# Side-chain replacements in a nanobody against a DUF503 protein

The target is a DUF503 domain-containing protein from a Bacillota bacterium. The site spans a helix, neighbouring strands and their loops, mixing hydrophobic and charged side chains. All structures and outcomes here are computed predictions, and none comes from an experiment.

Target sequence: MYVLSCLVTVCVLGSESLKDKRKVVKSIIERLKAKFNLSVAEIGLQESRCDAEIGCAVVSNDPGFAHNVIEAAVRFIESDCRVEVLKIDRI

Starting nanobody sequence: QVQLQESGGGLVQAGGSLRLSCVASGRTFSTFRMVWFRQAPGKERKFVAAINRKGIHYAESVKGRFTISRDNAKNTVHLQMNSLKPEDTAVYYCHSFSLRNLESYWGKGTQVTVSS

Co-folded model of the target and the binder:
């Protein structure tokens, strides 16, 4: 059994308030849940007006599949024009 | 290893201009994805301008005054800052994210100070 996870730190471009940031982050998380079979949540930087920390995790019997899901999720986040990926931490 | 180095900061009077540069060096690196951030003392780092695969983007506070441009031959991104205001005072950082290895790179920053 393989469990892969990552922490993706993003900046919400043009965010002026916690409300603006939270709308974008919630949208990204909901889209990730809809597109991928993985666990995802905002796990840090909740009080930052611009930055958010999104956690992703996947379980599989196939480590290659788990790696591909995590990589696809990161690329999906990066493809959103409303954010810039600042950092990725892997476990 | 990509290294980013900013230059062009300094002290300028309000209404003046500065041109910042960010030079990328190291392994083969496309500058198609480069973002300028700034951070004033005691405040969060904020987005200023970006060149990415979706085009060119500006923070509302700098539209019409700042222009981002790229010289791919020199692996350099510029930020032309016109009509500078005291609220533009900050350390300016360039940032790039590599899709090839999923890594983030930051410059050390360059100080911009705008006096009234």

Residues are numbered sequentially along each chain, without an antibody numbering scheme. Initially, the binder's CDR3 loop lies against the target's helix at Val74, Arg75 and Glu78 and its strand from Glu84 to Ile88. CDR1 and CDR2 meet target Glu78, Ser79 and Cys81, while framework aromatics cover target Cys11, Leu13 and Leu86. Each mutant is built on and compared with the parent sequence, the best design up to that point.

## 1. Positions 97 and 104

Replacing binder Phe97 to Leu and Ser104 to Glu has a strongly negative predicted effect. In the parent, these CDR3 residues respectively pack against target Glu78, Val85 and Ile88 and hydrogen-bond to the Leu86 backbone. The mutant cannot be placed reliably on the target, so neither replacement can be singled out.

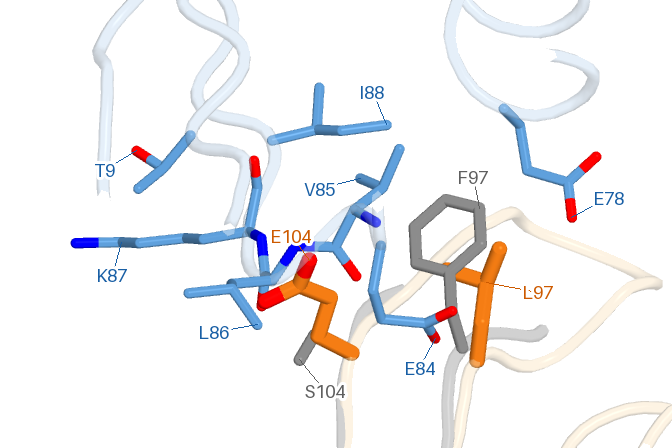
Phe97 to Leu and Ser104 to Glu, overlaid on the parent's pose near target Glu78, Val85, Leu86 and Ile88, with old side chains gray, new ones orange and target residues blue. These views use one predicted model apiece and draw its polar contacts as dashes; some don't hold up in repeat predictions, and the text doesn't count them.

## 2. Positions 54 and 104

With Lys54 to Arg and Ser104 to Leu, the binder ranks far lower. Lys54, in CDR2, had rested against target Cys81, and Ser104 had bonded to the target strand. Both replacements add bulk, but the mutant's placement is too uncertain to show what goes wrong.

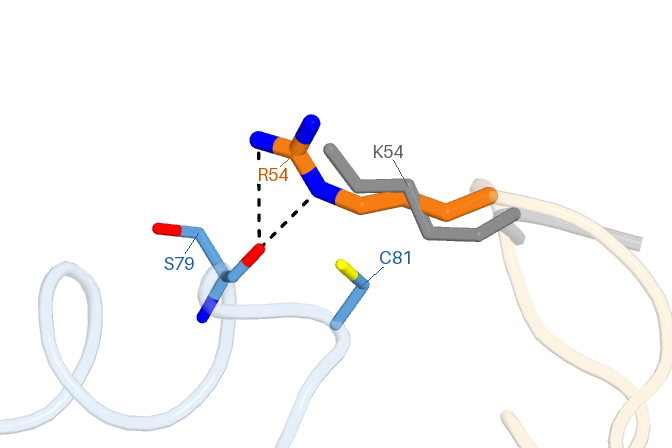
Lys54 to Arg beside target Ser79 and Cys81.

## 3. Position 97

Phe97 to Asn leaves the ranking about level. The small amide gives up the ring's packing on target Glu78 and Val85, but touches Ile88 and hydrogen-bonds to its backbone. The binder shifts, forming bonds from CDR2 to target Glu78 and Glu84 while losing some packing elsewhere. These exchanges may cancel out, and the parent sequence is kept.

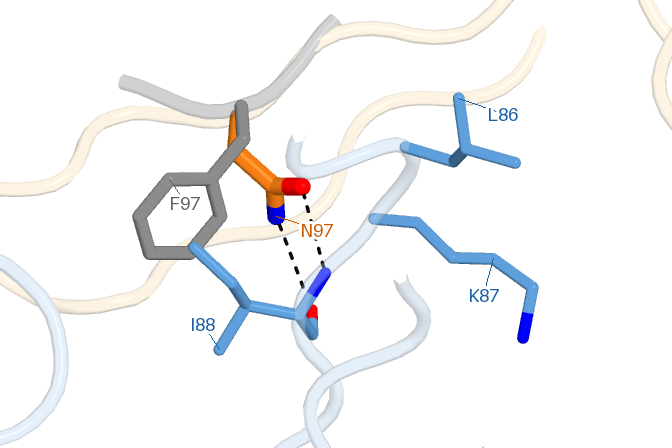
Asn97 and the original Phe in the mutant's pose, near target Leu86, Lys87 and Ile88.

## 4. Position 53

The predicted effect of Arg53 to Asp is neutral. This CDR2 arginine formed a salt bridge with target Glu78 and a hydrogen bond to the Ser79 backbone, whereas aspartate makes no lasting contact. Those interactions appear dispensable, perhaps because binder Arg33 also pairs with Glu78. The replacement is not carried forward.

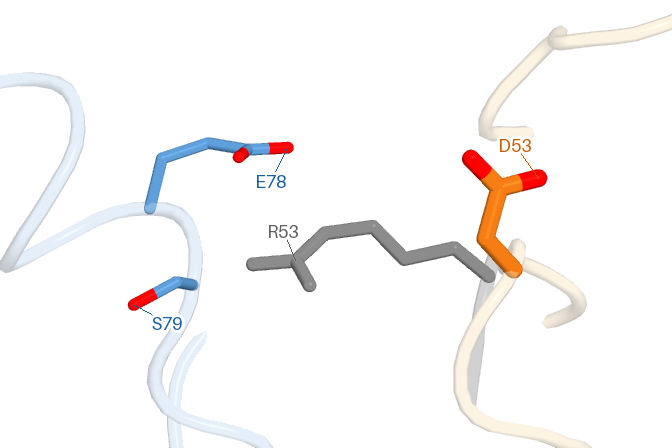
Arg53 to Asp beside target Glu78 and Ser79.

## 5. Position 104

Ser104 to Ile ranks about the same as the parent. Isoleucine trades the hydrogen bond to target Leu86 for packing along Leu86, Lys87 and Ile88, and binder His95 gains hydrogen bonds to target Glu84 and the Val85 backbone. The serine's bond can apparently be compensated for, but with no net gain, Ser104 stays.

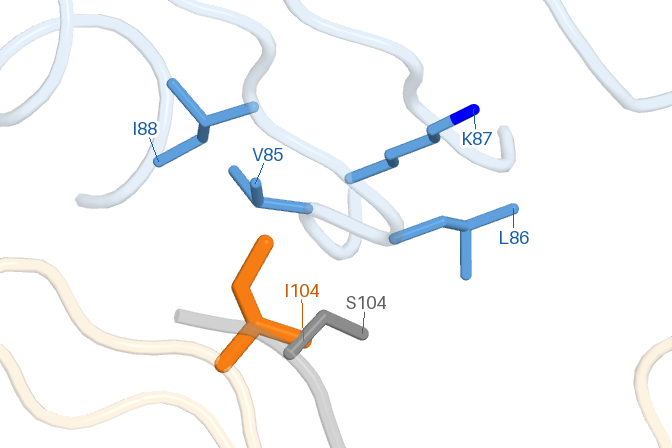
Ser104 to Ile along target Val85 to Ile88.

## 6. Position 52

Asn52 to Arg is expected to give a stronger binder. The CDR2 asparagine had no persistent contact. Arginine reaches the backbone of target Cys81 and Val83, packs on Cys81 and forms a salt bridge with Glu84, to which binder His95 now also bonds. Its long, positive side chain, rich in hydrogen-bond donors, seems well matched to backbone carbonyls beside an acid. This mutant becomes the parent sequence.

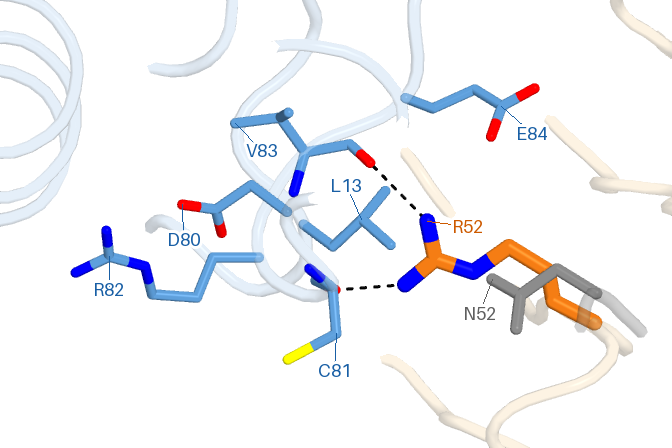
Asn52 to Arg near target Cys81, Val83 and Glu84.

## 7. Positions 99 and 104

Together, Leu99 to Pro and Ser104 to Tyr rank lower. In CDR3, proline preserves the backbone hydrogen bond to target Arg75 and the packing on Glu78. Tyrosine lies against target Leu86 and Lys87 without serine's bond. Binder Arg100 gains a backbone bond to Arg75, but binder Arg45 loses its salt bridge with target Asp51, and His95 its bond to Glu84. These losses may explain the decline, though either replacement could cause them.

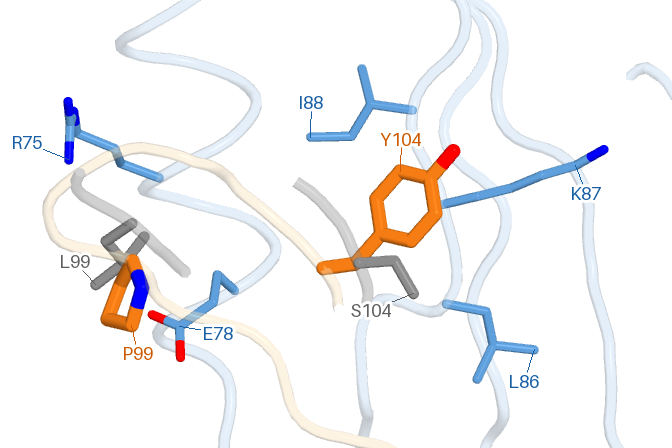
Leu99 to Pro and Ser104 to Tyr near target Arg75, Glu78, Leu86 and Lys87.

## 8. Position 102

Shortening Leu102 to Ala has a negative predicted effect. This CDR3 leucine covered Glu71 and Val74 on the target helix, while alanine only grazes target Ile88 and Arg90. Binder Leu99 also exchanges its backbone bond to target Arg75 for simple packing. A methyl group is probably too small to support the loop against the helix.

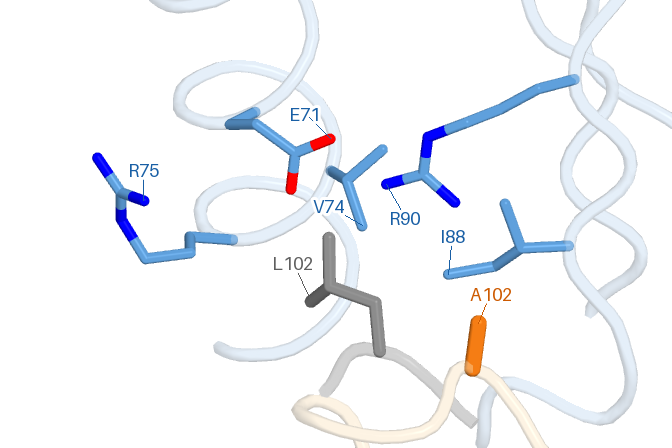
Leu102 to Ala among target Glu71, Val74, Ile88 and Arg90.

## 9. Positions 99 and 102

The mutant combining Leu99 to Phe and Leu102 to Phe is expected to be a weaker binder. Phe102 keeps target Glu71 and Val74 covered and adds Ile88. Phe99 packs on target Arg75 and Glu78 but lacks the backbone bond to Arg75, and binder Phe97 loses touch with Glu78. The added rings may crowd the loop.

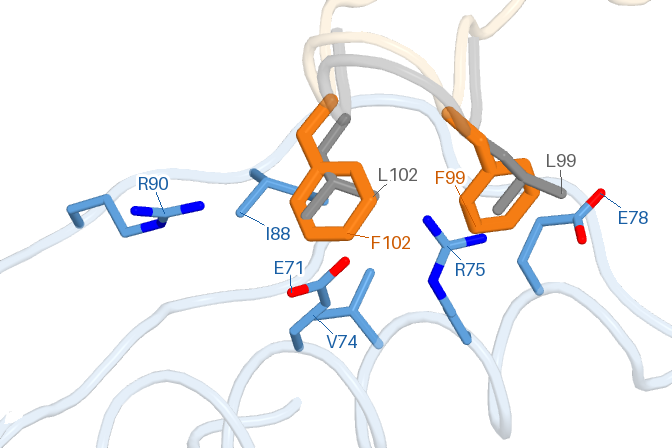
Leu99 to Phe and Leu102 to Phe near target Glu71, Val74, Arg75 and Glu78.

## 10. Position 52

Arg52 to Ile ranks far lower. Isoleucine still touches target Cys81 but can form neither the hydrogen bonds to the Cys81 and Val83 backbone nor the salt bridge with Glu84. A bridge from binder Arg53 to target Glu78 does not make up for this, suggesting that arginine's value lies in its charged tip.

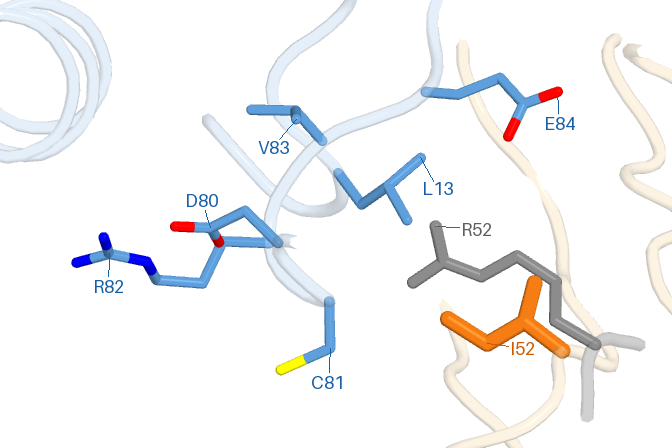
Arg52 to Ile beside target Cys81, Val83 and Glu84.

## 11. Position 95

For His95 to Arg, the predicted effect is strongly negative. At the base of CDR3, histidine hydrogen-bonds to target Glu84 and packs against Glu84 and Leu86. No dependable complex emerges with arginine. Although its charge complements the glutamate, it may be too long for the space.

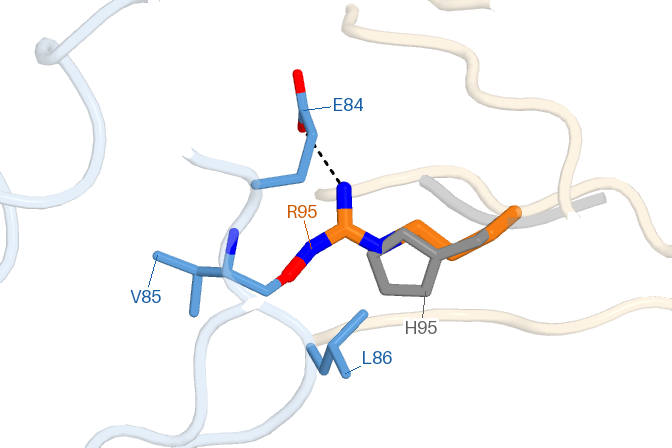
His95 to Arg next to target Glu84, Val85 and Leu86.

## 12. Position 57

Changing His57 to Lys raises the ranking. The CDR2 histidine had no regular partner, whereas lysine lies against target Leu13, presumably through the hydrocarbon part of its side chain. This added packing may account for the gain, and Lys57 joins Arg52 in the parent sequence.

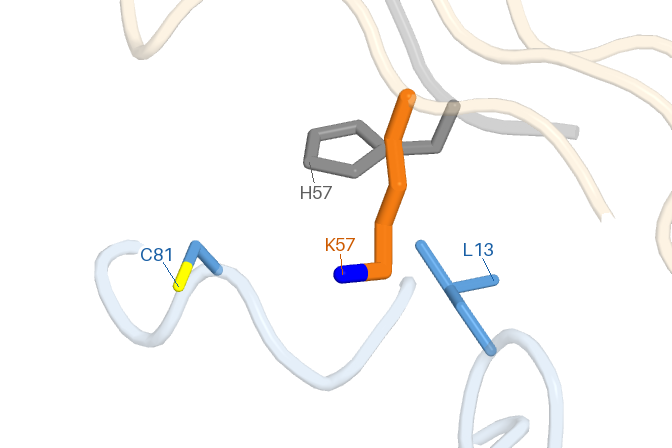
His57 to Lys near target Leu13 and Cys81.

## 13. Positions 99 and 102

Leu99 to Val with Leu102 to Phe has a positive predicted effect. Val99 retains the backbone bond to target Arg75 and the packing on Glu78, and Phe102 covers Glu71, Val74 and Arg75 as leucine did. The unchanged partners do not explain the gain. Comparison with mutant 9 suggests that Phe102 fits better beside a compact residue 99, although that mutant also lacked Lys57. Both replacements enter the parent sequence.

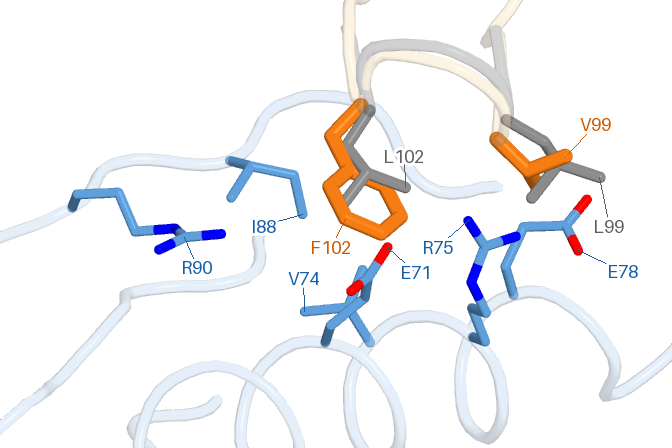
Leu99 to Val and Leu102 to Phe against target Glu71, Val74, Arg75 and Glu78.

## 14. Positions 52 and 104

A weaker binder is expected from Arg52 to Val plus Ser104 to Ala. Both lose their polar contacts, with Val52 merely brushing target Leu13 and Cys81, and Ala104 skimming Leu86 and Lys87. Binder Arg33 picks up target Glu84 and the backbone of Glu78 and Val83, perhaps softening the loss. The result agrees with mutant 10, but alanine may contribute too.

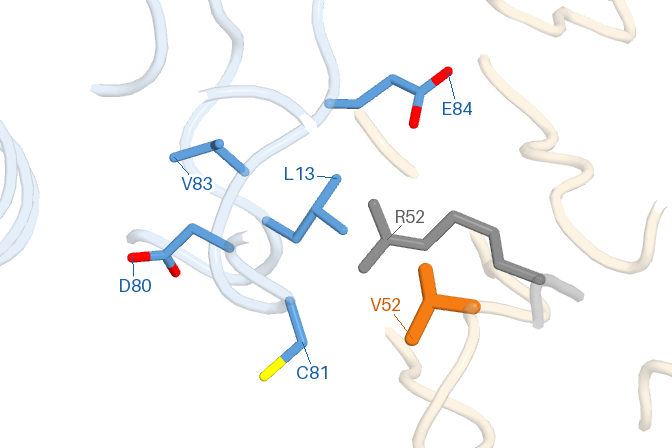
Arg52 to Val near target Leu13, Cys81 and Glu84.

## 15. Position 97

Enlarging Phe97 to Trp makes the mutant rank far lower. Tryptophan still meets target Glu78, Val85 and Ile88, but the binder moves. Its Arg52 leaves the target's Cys81 and Val83 backbone for that of Glu78, its Phe37 parts from target Cys11, and its Arg33 approaches the like-charged target Arg75. The larger ring probably levers the rest of the interface out of place.

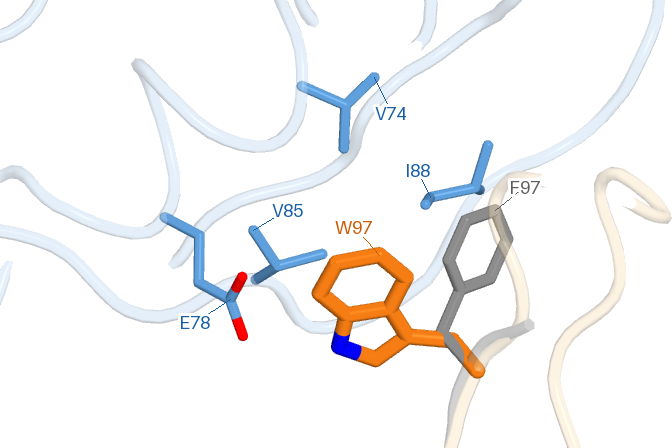
Trp97 and the parent's Phe in the mutant's pose, among target Val74, Glu78, Val85 and Ile88.

## 16. Position 104

With Ser104 to Gln, the predicted effect is negative. The longer side chain hydrogen-bonds to target Asp89 and the Ile88 backbone instead of Leu86, and the binder adopts a different pose. The new bonds seem to come at the expense of the overall fit.

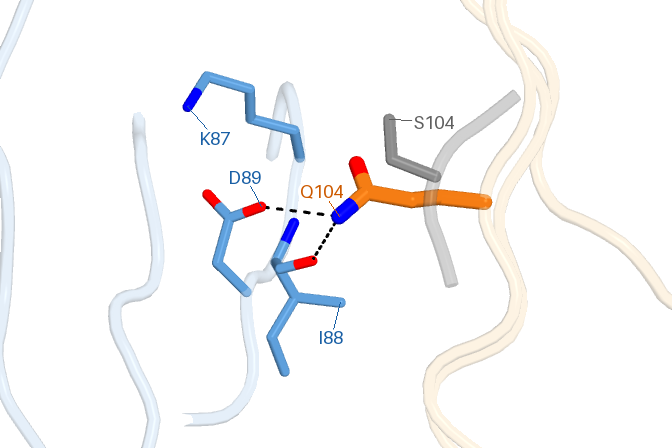
Gln104 and the parent's Ser in the mutant's pose, beside target Lys87, Ile88 and Asp89.

## 17. Positions 97 and 102

Phe97 to Leu together with Phe102 to Ile is expected to give a much weaker binder. Leu97 keeps the ring's partners, but Ile102 leaves target Glu71, Val74 and Arg75 for His67, Ile70 and Arg90. As the binder shifts, its Val35, Phe37 and Arg45 lose target Glu84, Cys11 and Asp51, respectively, and its Glu44 comes close to the negative Asp51. This displacement plausibly explains the drop, without revealing which replacement drives it.

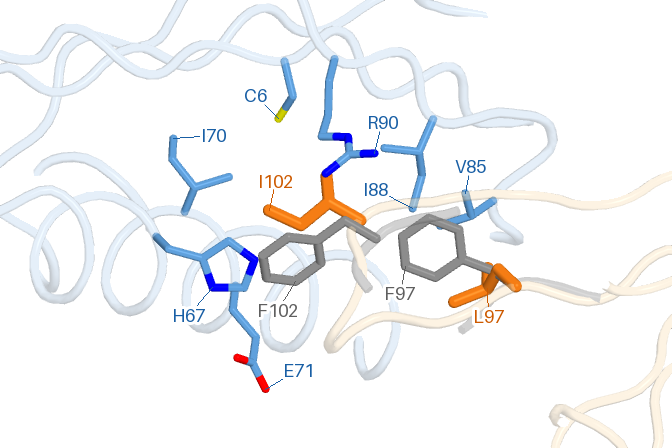
Phe97 to Leu and Phe102 to Ile in the mutant's pose, near target His67, Ile70, Val85, Ile88 and Arg90.

## The final design and the target's preferences

The best design is mutant 13, carrying Asn52 to Arg, His57 to Lys, Leu99 to Val and Leu102 to Phe. It ranks far higher than the starting nanobody, and its interface is predicted with confidence.

Final sequence: QVQLQESGGGLVQAGGSLRLSCVASGRTFSTFRMVWFRQAPGKERKFVAAIRRKGIKYAESVKGRFTISRDNAKNTVHLQMNSLKPEDTAVYYCHSFSVRNFESYWGKGTQVTVSS

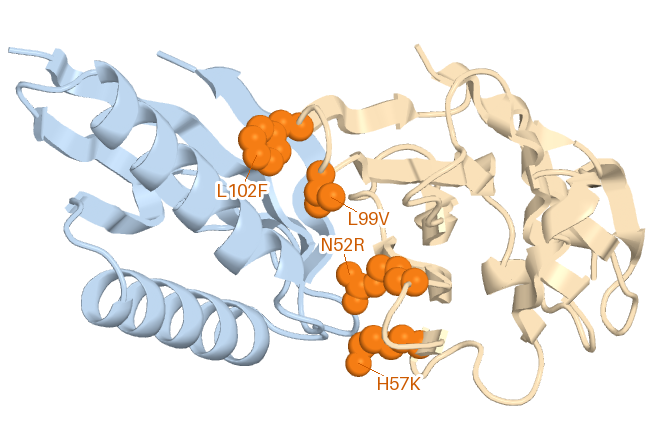
The final complex, with the target pale blue, the binder pale orange and side chains that differ from the start as orange spheres.

In CDR2, the predictions favor arginine at binder position 52, joining target Glu84 and the Cys81 and Val83 backbone, and lysine at 57, against target Leu13. Arg53 appears to matter little. Along the target helix, they favor compact Val99, with its backbone bonded to Arg75, paired with Phe102 over Glu71 and Val74.

On the target strand, binder His95, Phe97 and Ser104 remain the preferred set, although Asn97 and Ile104 were each tolerated in the starting design. The untested supporting contacts include binder Arg33 with target Glu78, binder Arg45 with target Asp51, and framework Phe37, Phe47 and Trp106 over target Cys11, Leu13 and Leu86.

The predictions disfavor a branched hydrophobic residue at binder position 52, arginine at 95, tryptophan at 97, alanine at 102 and glutamine at 104. Leu97 and the other replacements tested only in lower-ranking pairs warrant caution. Overall, the predictions favor new contacts from previously idle positions that leave the binder's pose intact.